The target is the flagellar protein FliT from Clostridium.

Target sequence: MKLDLERDMENLRDVTCELIDKLQKNDYDALENLMDERQKLLDNLEKLHCTKERYRDAIDQFQVITFQQKLSKIMAEKKHKLREKIDDISRRKSLTKGYNKHIGASIFSKKI

Starting nanobody, numbered sequentially along the chain: QVQLVESGGGLVQAGGSLRLSCAASERIIRFLYVGWFRQAPGKEREFVAAIDVFEETTDYADSVKGRFTISRDNNKNTISLQMNSLKPEDTAVYYCAATAADTDVRLPEDYDHWGQGTQVTVSS

Computed backbone of the complex, before any changes:
Amino acid sequence: MKLDLERDMENLRDVTCELIDKLQKNDYDALENLMDERQKLLDNLEKLHCTKERYRDAIDQFQVITFQQKLSKIMAEKKHKLREKIDDISRRKSLTKGYNKHIGASIFSKKI
Amino acid sequence: QVQLVESGGGLVQAGGSLRLSCAASERIIRFLYVGWFRQAPGKEREFVAAIDVFEETTDYADSVKGRFTISRDNNKNTISLQMNSLKPEDTAVYYCAATAADTDVRLPEDYDHWGQGTQVTVSS
């Protein structure tokens, strides 16, 4: 019988690395499909009944923790950049409102 | 089994350029490191260059640093070596290699997959 644990861990590593590579290149076209595939692999691994030692050995063999940490880091970075863009737009709207308030009394702070 | 096939070798005059390519039969995203080695007649196979899966770290032999550039295209499953300012001492058979292991990228014994090689000849 094929070793389901090691096969699924190898596939998990490969999908995780694919996600990291796509995110680094700002290529989002396949992200939903890759995330779904990754979740299926995690669900399958959770159902396996293996010894703690065998499970740890497979995690080490395929560097699962290392790649998971790298994926989490790059995902957080991408969300942060989107959040910064949203916040900058909101800040510009506040400055415009404040300016219009002074100017309205002012049109003019318009410098005026 | 993963098959690696090199191309782009040939005869070139000193000071010239060549670009080697290596095509893989499987997705190269599975290889933590890919690299190039070379072997001149009567010599042992020597390290030329390596690059990690995320293109963040490169390593070059001192003899080629600044003249050669390794790259990988994980979408096209190709590994490339741009060779500029070629010298007669660069004459060798060049081999593409790959490993999924986190290991010393300079040691040929640490690579699990090898191409058949492509001849590069640099004339004076």

All structures and effects described here are a model's predictions, plausible but untested by experiment.

## Variant 1: I29R

Could I29R, in CDR1, cost the binder some of its grip on the target?

Result: Yes, the predicted grip loosens sharply. I29 rests against the target's C17, E18 and D21, whereas arginine leaves no reliable pose. Despite the nearby acids, this spot seems to favor a compact hydrophobic side chain. The starting design remains the parent, the best so far.

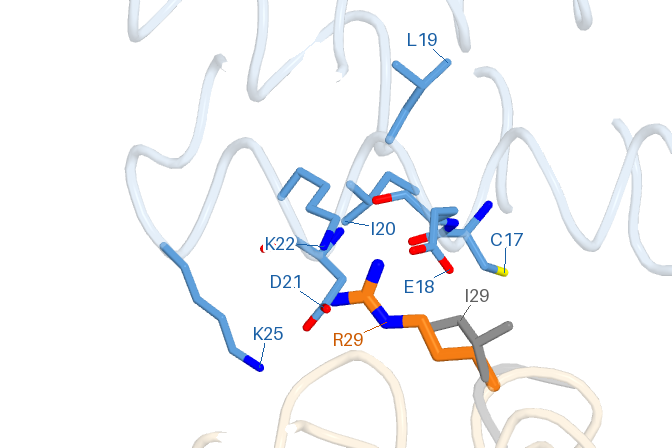
I29R near the target's C17, E18 and D21, with the old side chain gray, the new one orange and target residues blue. Here and below, any dashes link polar atoms that lie close in one sampled model; a bond that most other predictions lack is treated as absent in the text.

## Variant 2: F54L

Does F54L, in CDR2, cost us anything in binding?

Result: Yes, much of the predicted binding is lost. F54 lies against the target's C17, I20, F67 and K70. Leucine is also hydrophobic but gives no dependable pose, perhaps because it cannot cover this patch as a flat ring does.

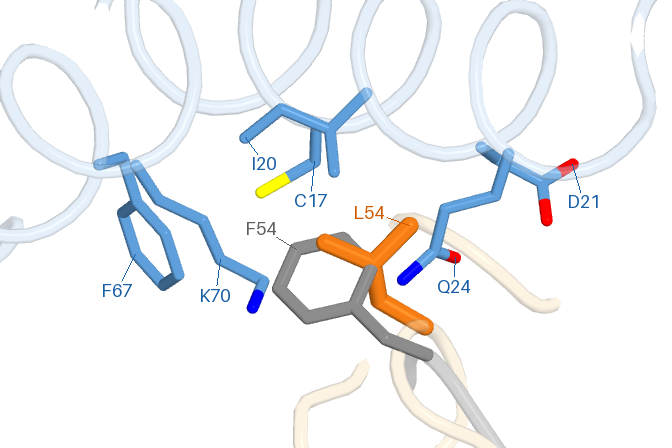
F54L beside the target's C17, I20, F67 and K70.

## Variant 3: F54R

Relative to the parent, is F54R a tighter or a looser binder?

Result: Far looser, as modelled, with no settled pose. Arginine would bring a charge to the target's nonpolar I20 and F67 and close to its positive K70, probably a poor substitute for the ring.

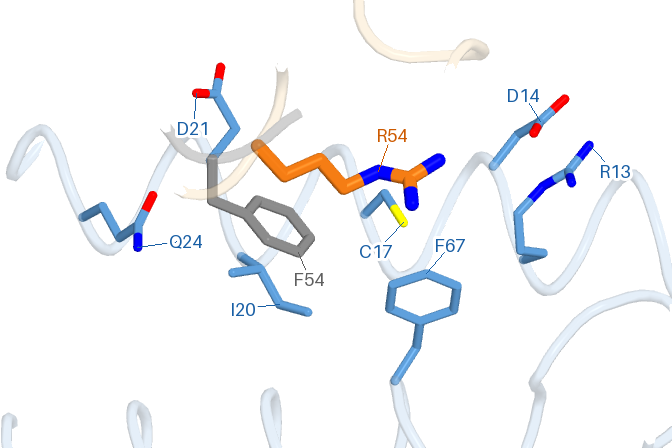
F54R near the target's C17, I20 and F67.

## Variant 4: D52E

If the CDR2 variant D52E were built, would it beat the parent at binding?

Result: Most likely, yes, by the prediction. D52 has no lasting target contact, but glutamate, one carbon longer, forms a salt bridge with the target's K70.

The pose also shifts. The binder's R30 gains contact with the target's R13 and a salt bridge to D14, while its F54 picks up D21. The binder's E55 escapes the like charge of the target's D21 but loses its salt bridge to K25, and its E56 loses a hydrogen bond to Q24. The gain may reflect this whole rearrangement. D52E joins the parent.

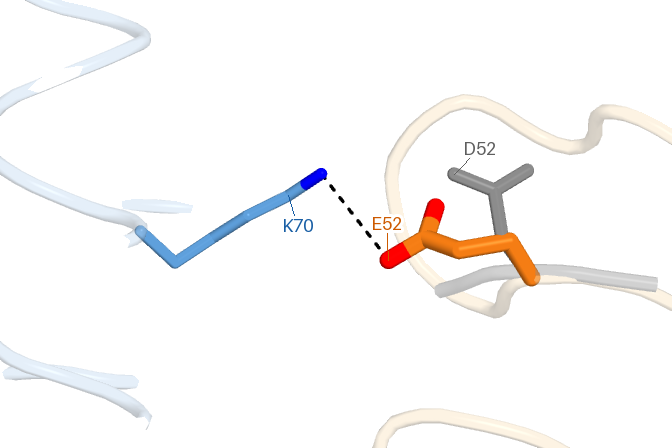
D52E beside the target's K70.

## Variant 5: I29R and E52Q

Do I29R and E52Q together hurt binding?

Result: Yes, predicted binding suffers badly, and the pose becomes uncertain. The pair removes the isoleucine lying on the target's C17, E18 and D21, and the charge that pairs with its K70. I29R was already damaging alone, so this says little about E52Q.

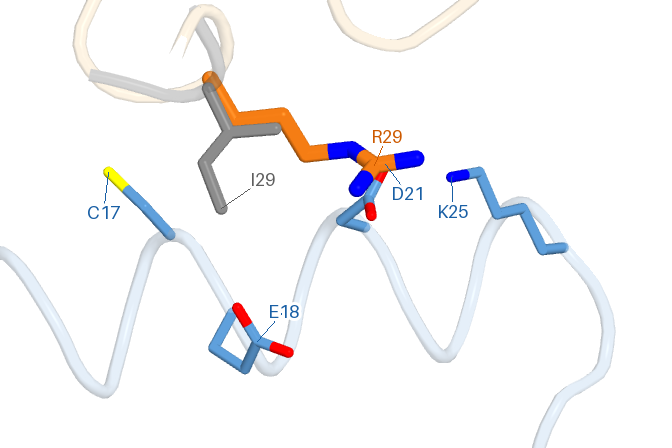
I29R near the target's C17, E18 and D21.

## Variant 6: A100H

Could A100H, in CDR3, weaken the binder's grip?

Result: Yes, the modelled grip is far weaker. A100 sits against the target's Q63 and F67. Histidine yields no trustworthy pose, suggesting that there is too little room for a ring.

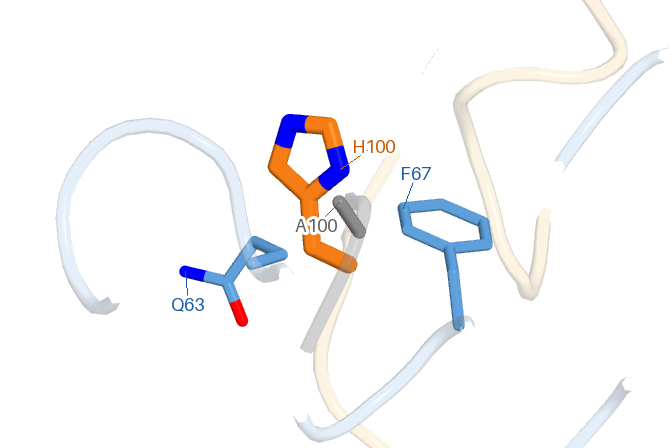
A100H beside the target's Q63 and F67.

## Variant 7: R30K

Does R30K, in CDR1, cost any binding?

Result: Yes, some predicted binding is lost. Lysine keeps both the salt bridge to the target's D14 and the unfavorable closeness to its positive R13, but no longer packs against R13. Arginine's flat end group probably supplies contact that lysine cannot.

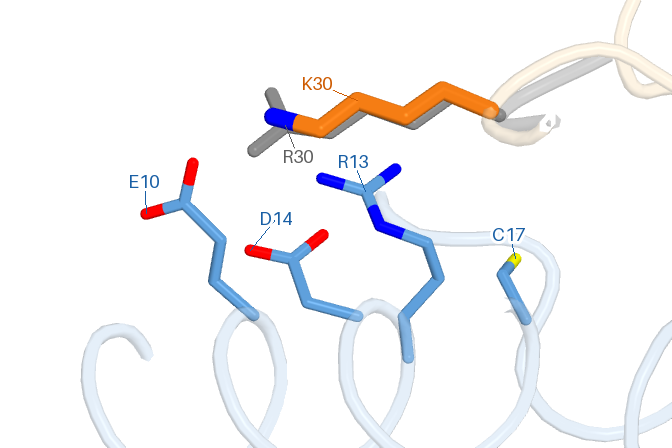
R30K near the target's R13 and D14.

## Variant 8: R30V and E55Y

Is a variant with R30V and CDR2's E55Y tighter or looser than the parent?

Result: Much looser in the prediction, with no clear placement. Valine cannot form R30's salt bridge to the target's D14. Tyrosine removes the charge of E55, which lies along the target's K70 and pairs with it, though near the like-charged E77. Either loss could be responsible.

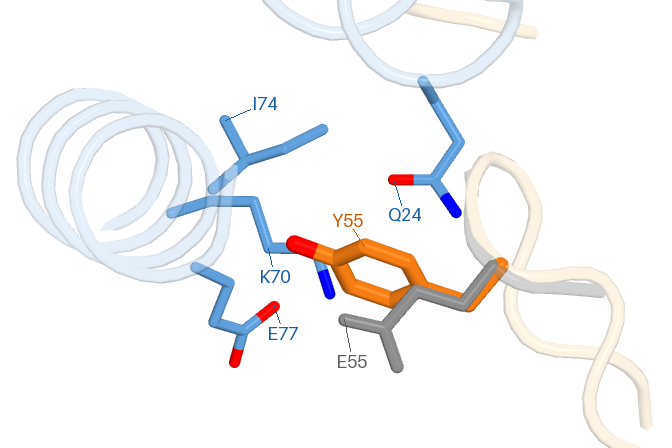
E55Y near the target's Q24, K70 and E77.

## Variant 9: F54Y and A100T

Would a binder built with F54Y and A100T outdo the parent?

Result: Probably not; it is predicted to fall far short, with no credible pose. Tyrosine adds a hydroxyl to the ring touching the target's C17, I20, D21, F67 and K70, while threonine adds bulk beside its Q63 and F67. Either could crowd the interface.

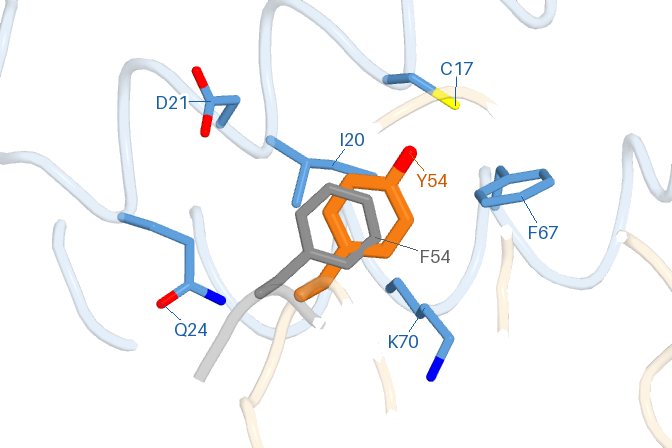
F54Y among the target's C17, I20, D21, F67 and K70.

## Variant 10: E55T

Does E55T hurt binding?

Result: Yes, computed binding drops steeply, and no firm pose remains. Short, neutral threonine removes the repulsion from the target's E77, but also the salt bridge to K70. Pairing with that lysine appears to matter more, which fits variant 8 too.

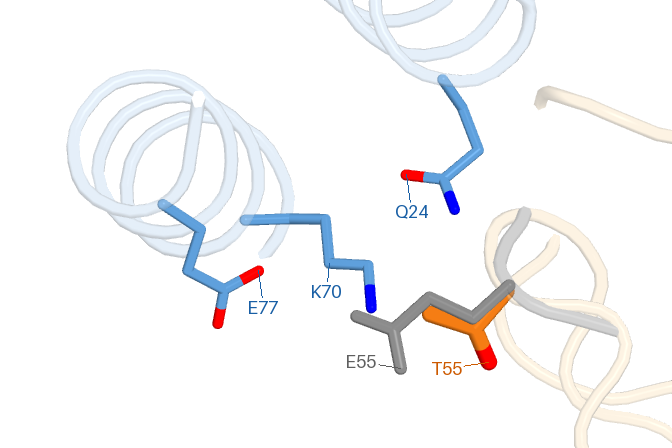
E55T near the target's K70 and E77.

## Variant 11: R30T and F54V

Could R30T with F54V cost the binder some grip?

Result: Yes, the expected grip loosens greatly, leaving the pose in doubt. Short side chains replace the arginine that reaches the target's R13 and D14 and the ring that covers its I20 and F67. Both plausibly leave gaps, but their effects cannot be separated.

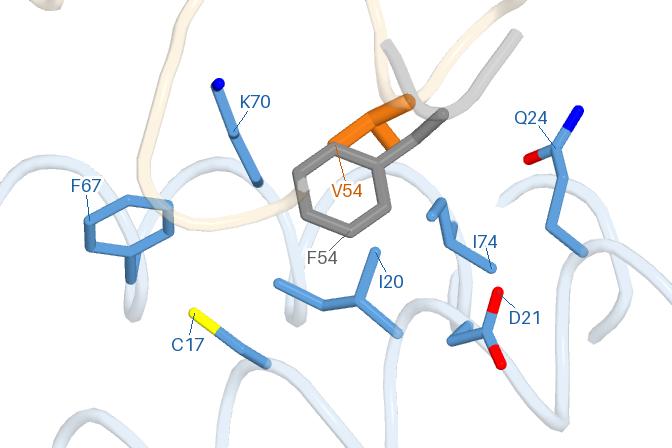
F54V near the target's I20, F67 and K70.

## Variant 12: R30K and F54I

Do R30K and F54I cost us binding?

Result: Yes, the predicted loss is large, with no reliable pose. R30K alone did less harm, so F54I probably adds to the damage. Like leucine, isoleucine lacks a broad face to lay on the target's I20 and F67.

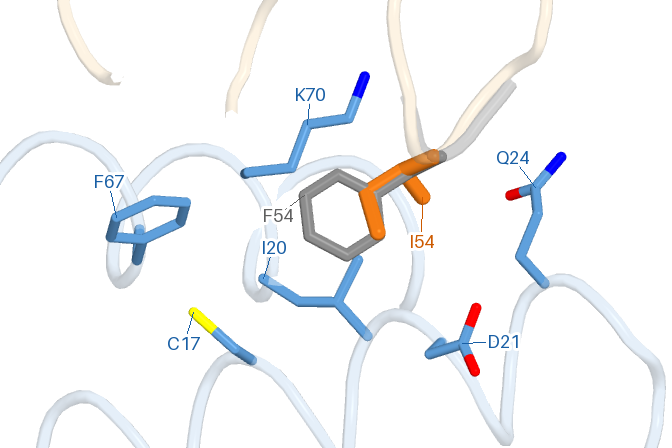
F54I near the target's I20, F67 and K70.

## Variant 13: R30H

Does R30H make a tighter or a looser binder than the parent?

Result: Tighter, according to the model. Histidine keeps the packing against the target's R13 and trades the D14 salt bridge for a hydrogen bond. Being mostly neutral, it also avoids repelling R13. A flat, uncharged group seems to suit this spot, consistent with lysine's poorer showing. R30H is carried forward.

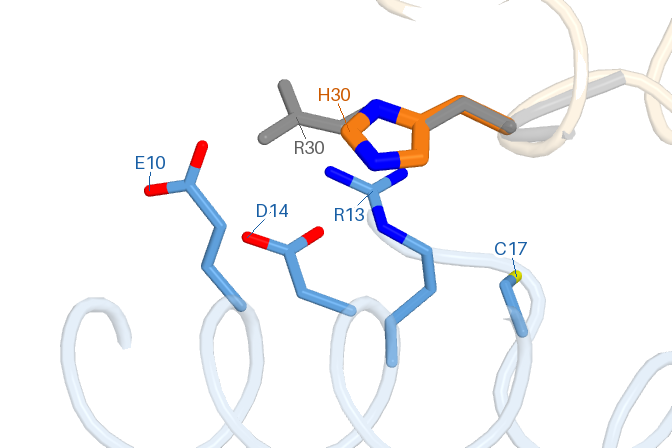
R30H beside the target's R13 and D14.

## Variant 14: L107R

If built, would the CDR3 variant L107R beat the parent?

Result: Probably not; their predicted binding is about even. Neither leucine nor arginine keeps in touch with the target, which may be why the swap matters so little. The parent retains L107.

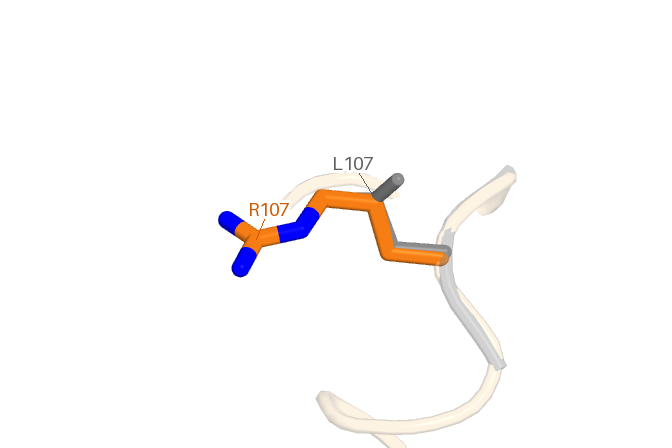
L107R, with no target residue close enough to draw.

## Variant 15: F54W

Does F54W harm binding?

Result: Yes, modelled binding is far weaker, with no convincing pose. In this parent F54 contacts the target's I20, D21, F67 and K70. Tryptophan is aromatic but larger, so the site appears to select for size and shape as well as a ring.

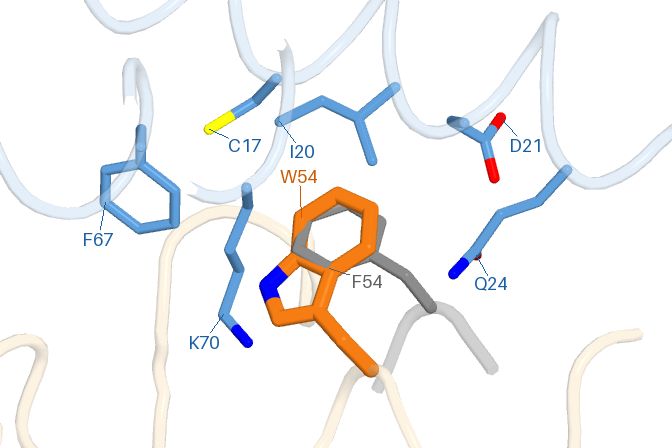
F54W among the target's I20, D21, F67 and K70.

## Variant 16: R27K and T99V

Could R27K in CDR1 and T99V in CDR3 loosen the grip?

Result: No, the predicted grip tightens. Lysine preserves arginine's salt bridge to the target's E18, and position 99 has no persistent target contact before or after. The contacts do not explain the gain, and neither mutation can be credited alone. Both enter the parent.

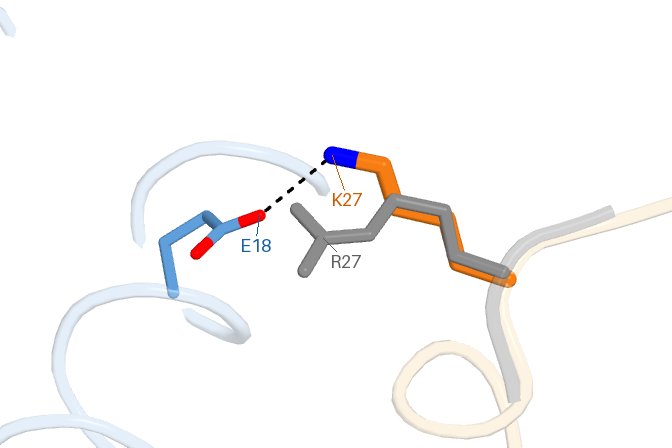
R27K beside the target's E18.

## Variant 17: F31W

Does F31W, in CDR1, cost anything in binding?

Result: Yes, predicted binding declines. Both rings only graze the target's F67, so the extra bulk buys no new contact, though that does not explain the loss. The parent keeps F31.

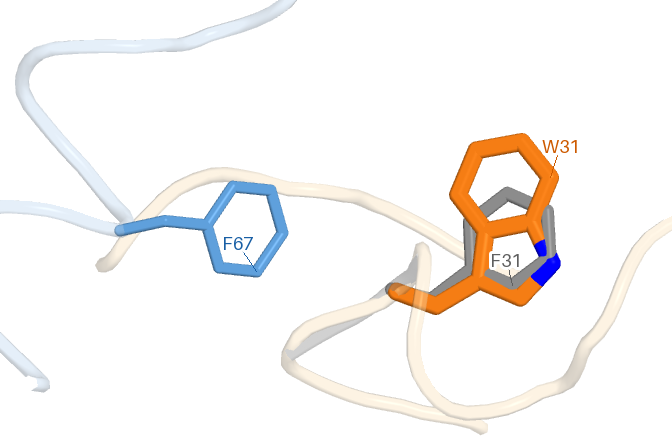
F31W near the target's F67.

## What the target wants

The best design carries R27K, R30H, D52E and T99V. It is predicted to bind far better than the start, with a confidently modelled interface.

Final sequence: QVQLVESGGGLVQAGGSLRLSCAASEKIIHFLYVGWFRQAPGKEREFVAAIEVFEETTDYADSVKGRFTISRDNNKNTISLQMNSLKPEDTAVYYCAAVAADTDVRLPEDYDHWGQGTQVTVSS

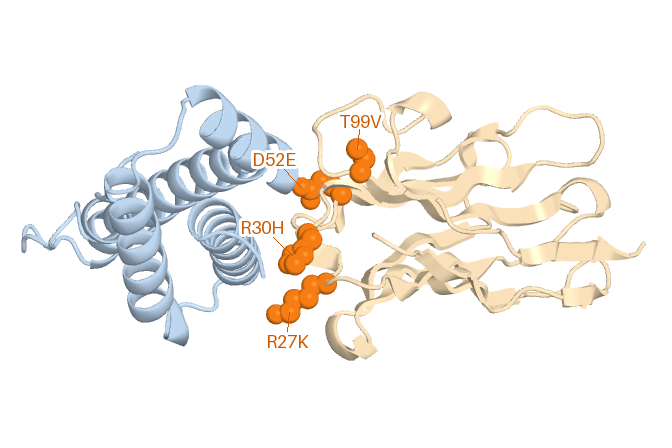
The whole final complex, with the target pale blue, the binder pale orange and the side chains changed from the start as orange spheres.

The predictions favor a closely fitted hydrophobic center on the target's mostly helical surface. Binder position 54 wants phenylalanine against the target's I20, D21, F67 and K70. Position 29 suits isoleucine against the target's C17, E18 and D21, and position 100 suits a small alanine against its Q63 and F67, with a backbone hydrogen bond to its T66.

Around that center, they favor glutamates at binder positions 52 and 55, both pairing with the target's K70. Position 30 does best with histidine, which touches the target's R13 and C17 and hydrogen-bonds to D14. Lysine at binder position 27 pairs with the target's E18. The binder's L32 also rests on the target's K70, and its framework R72 pairs with the target's D21 despite the nearby K25, though no variant probes these two positions.

The models argue against replacing the binder's F54, enlarging A100 or F31, placing arginine at 29 or lysine at 30, and giving up the acid at 55.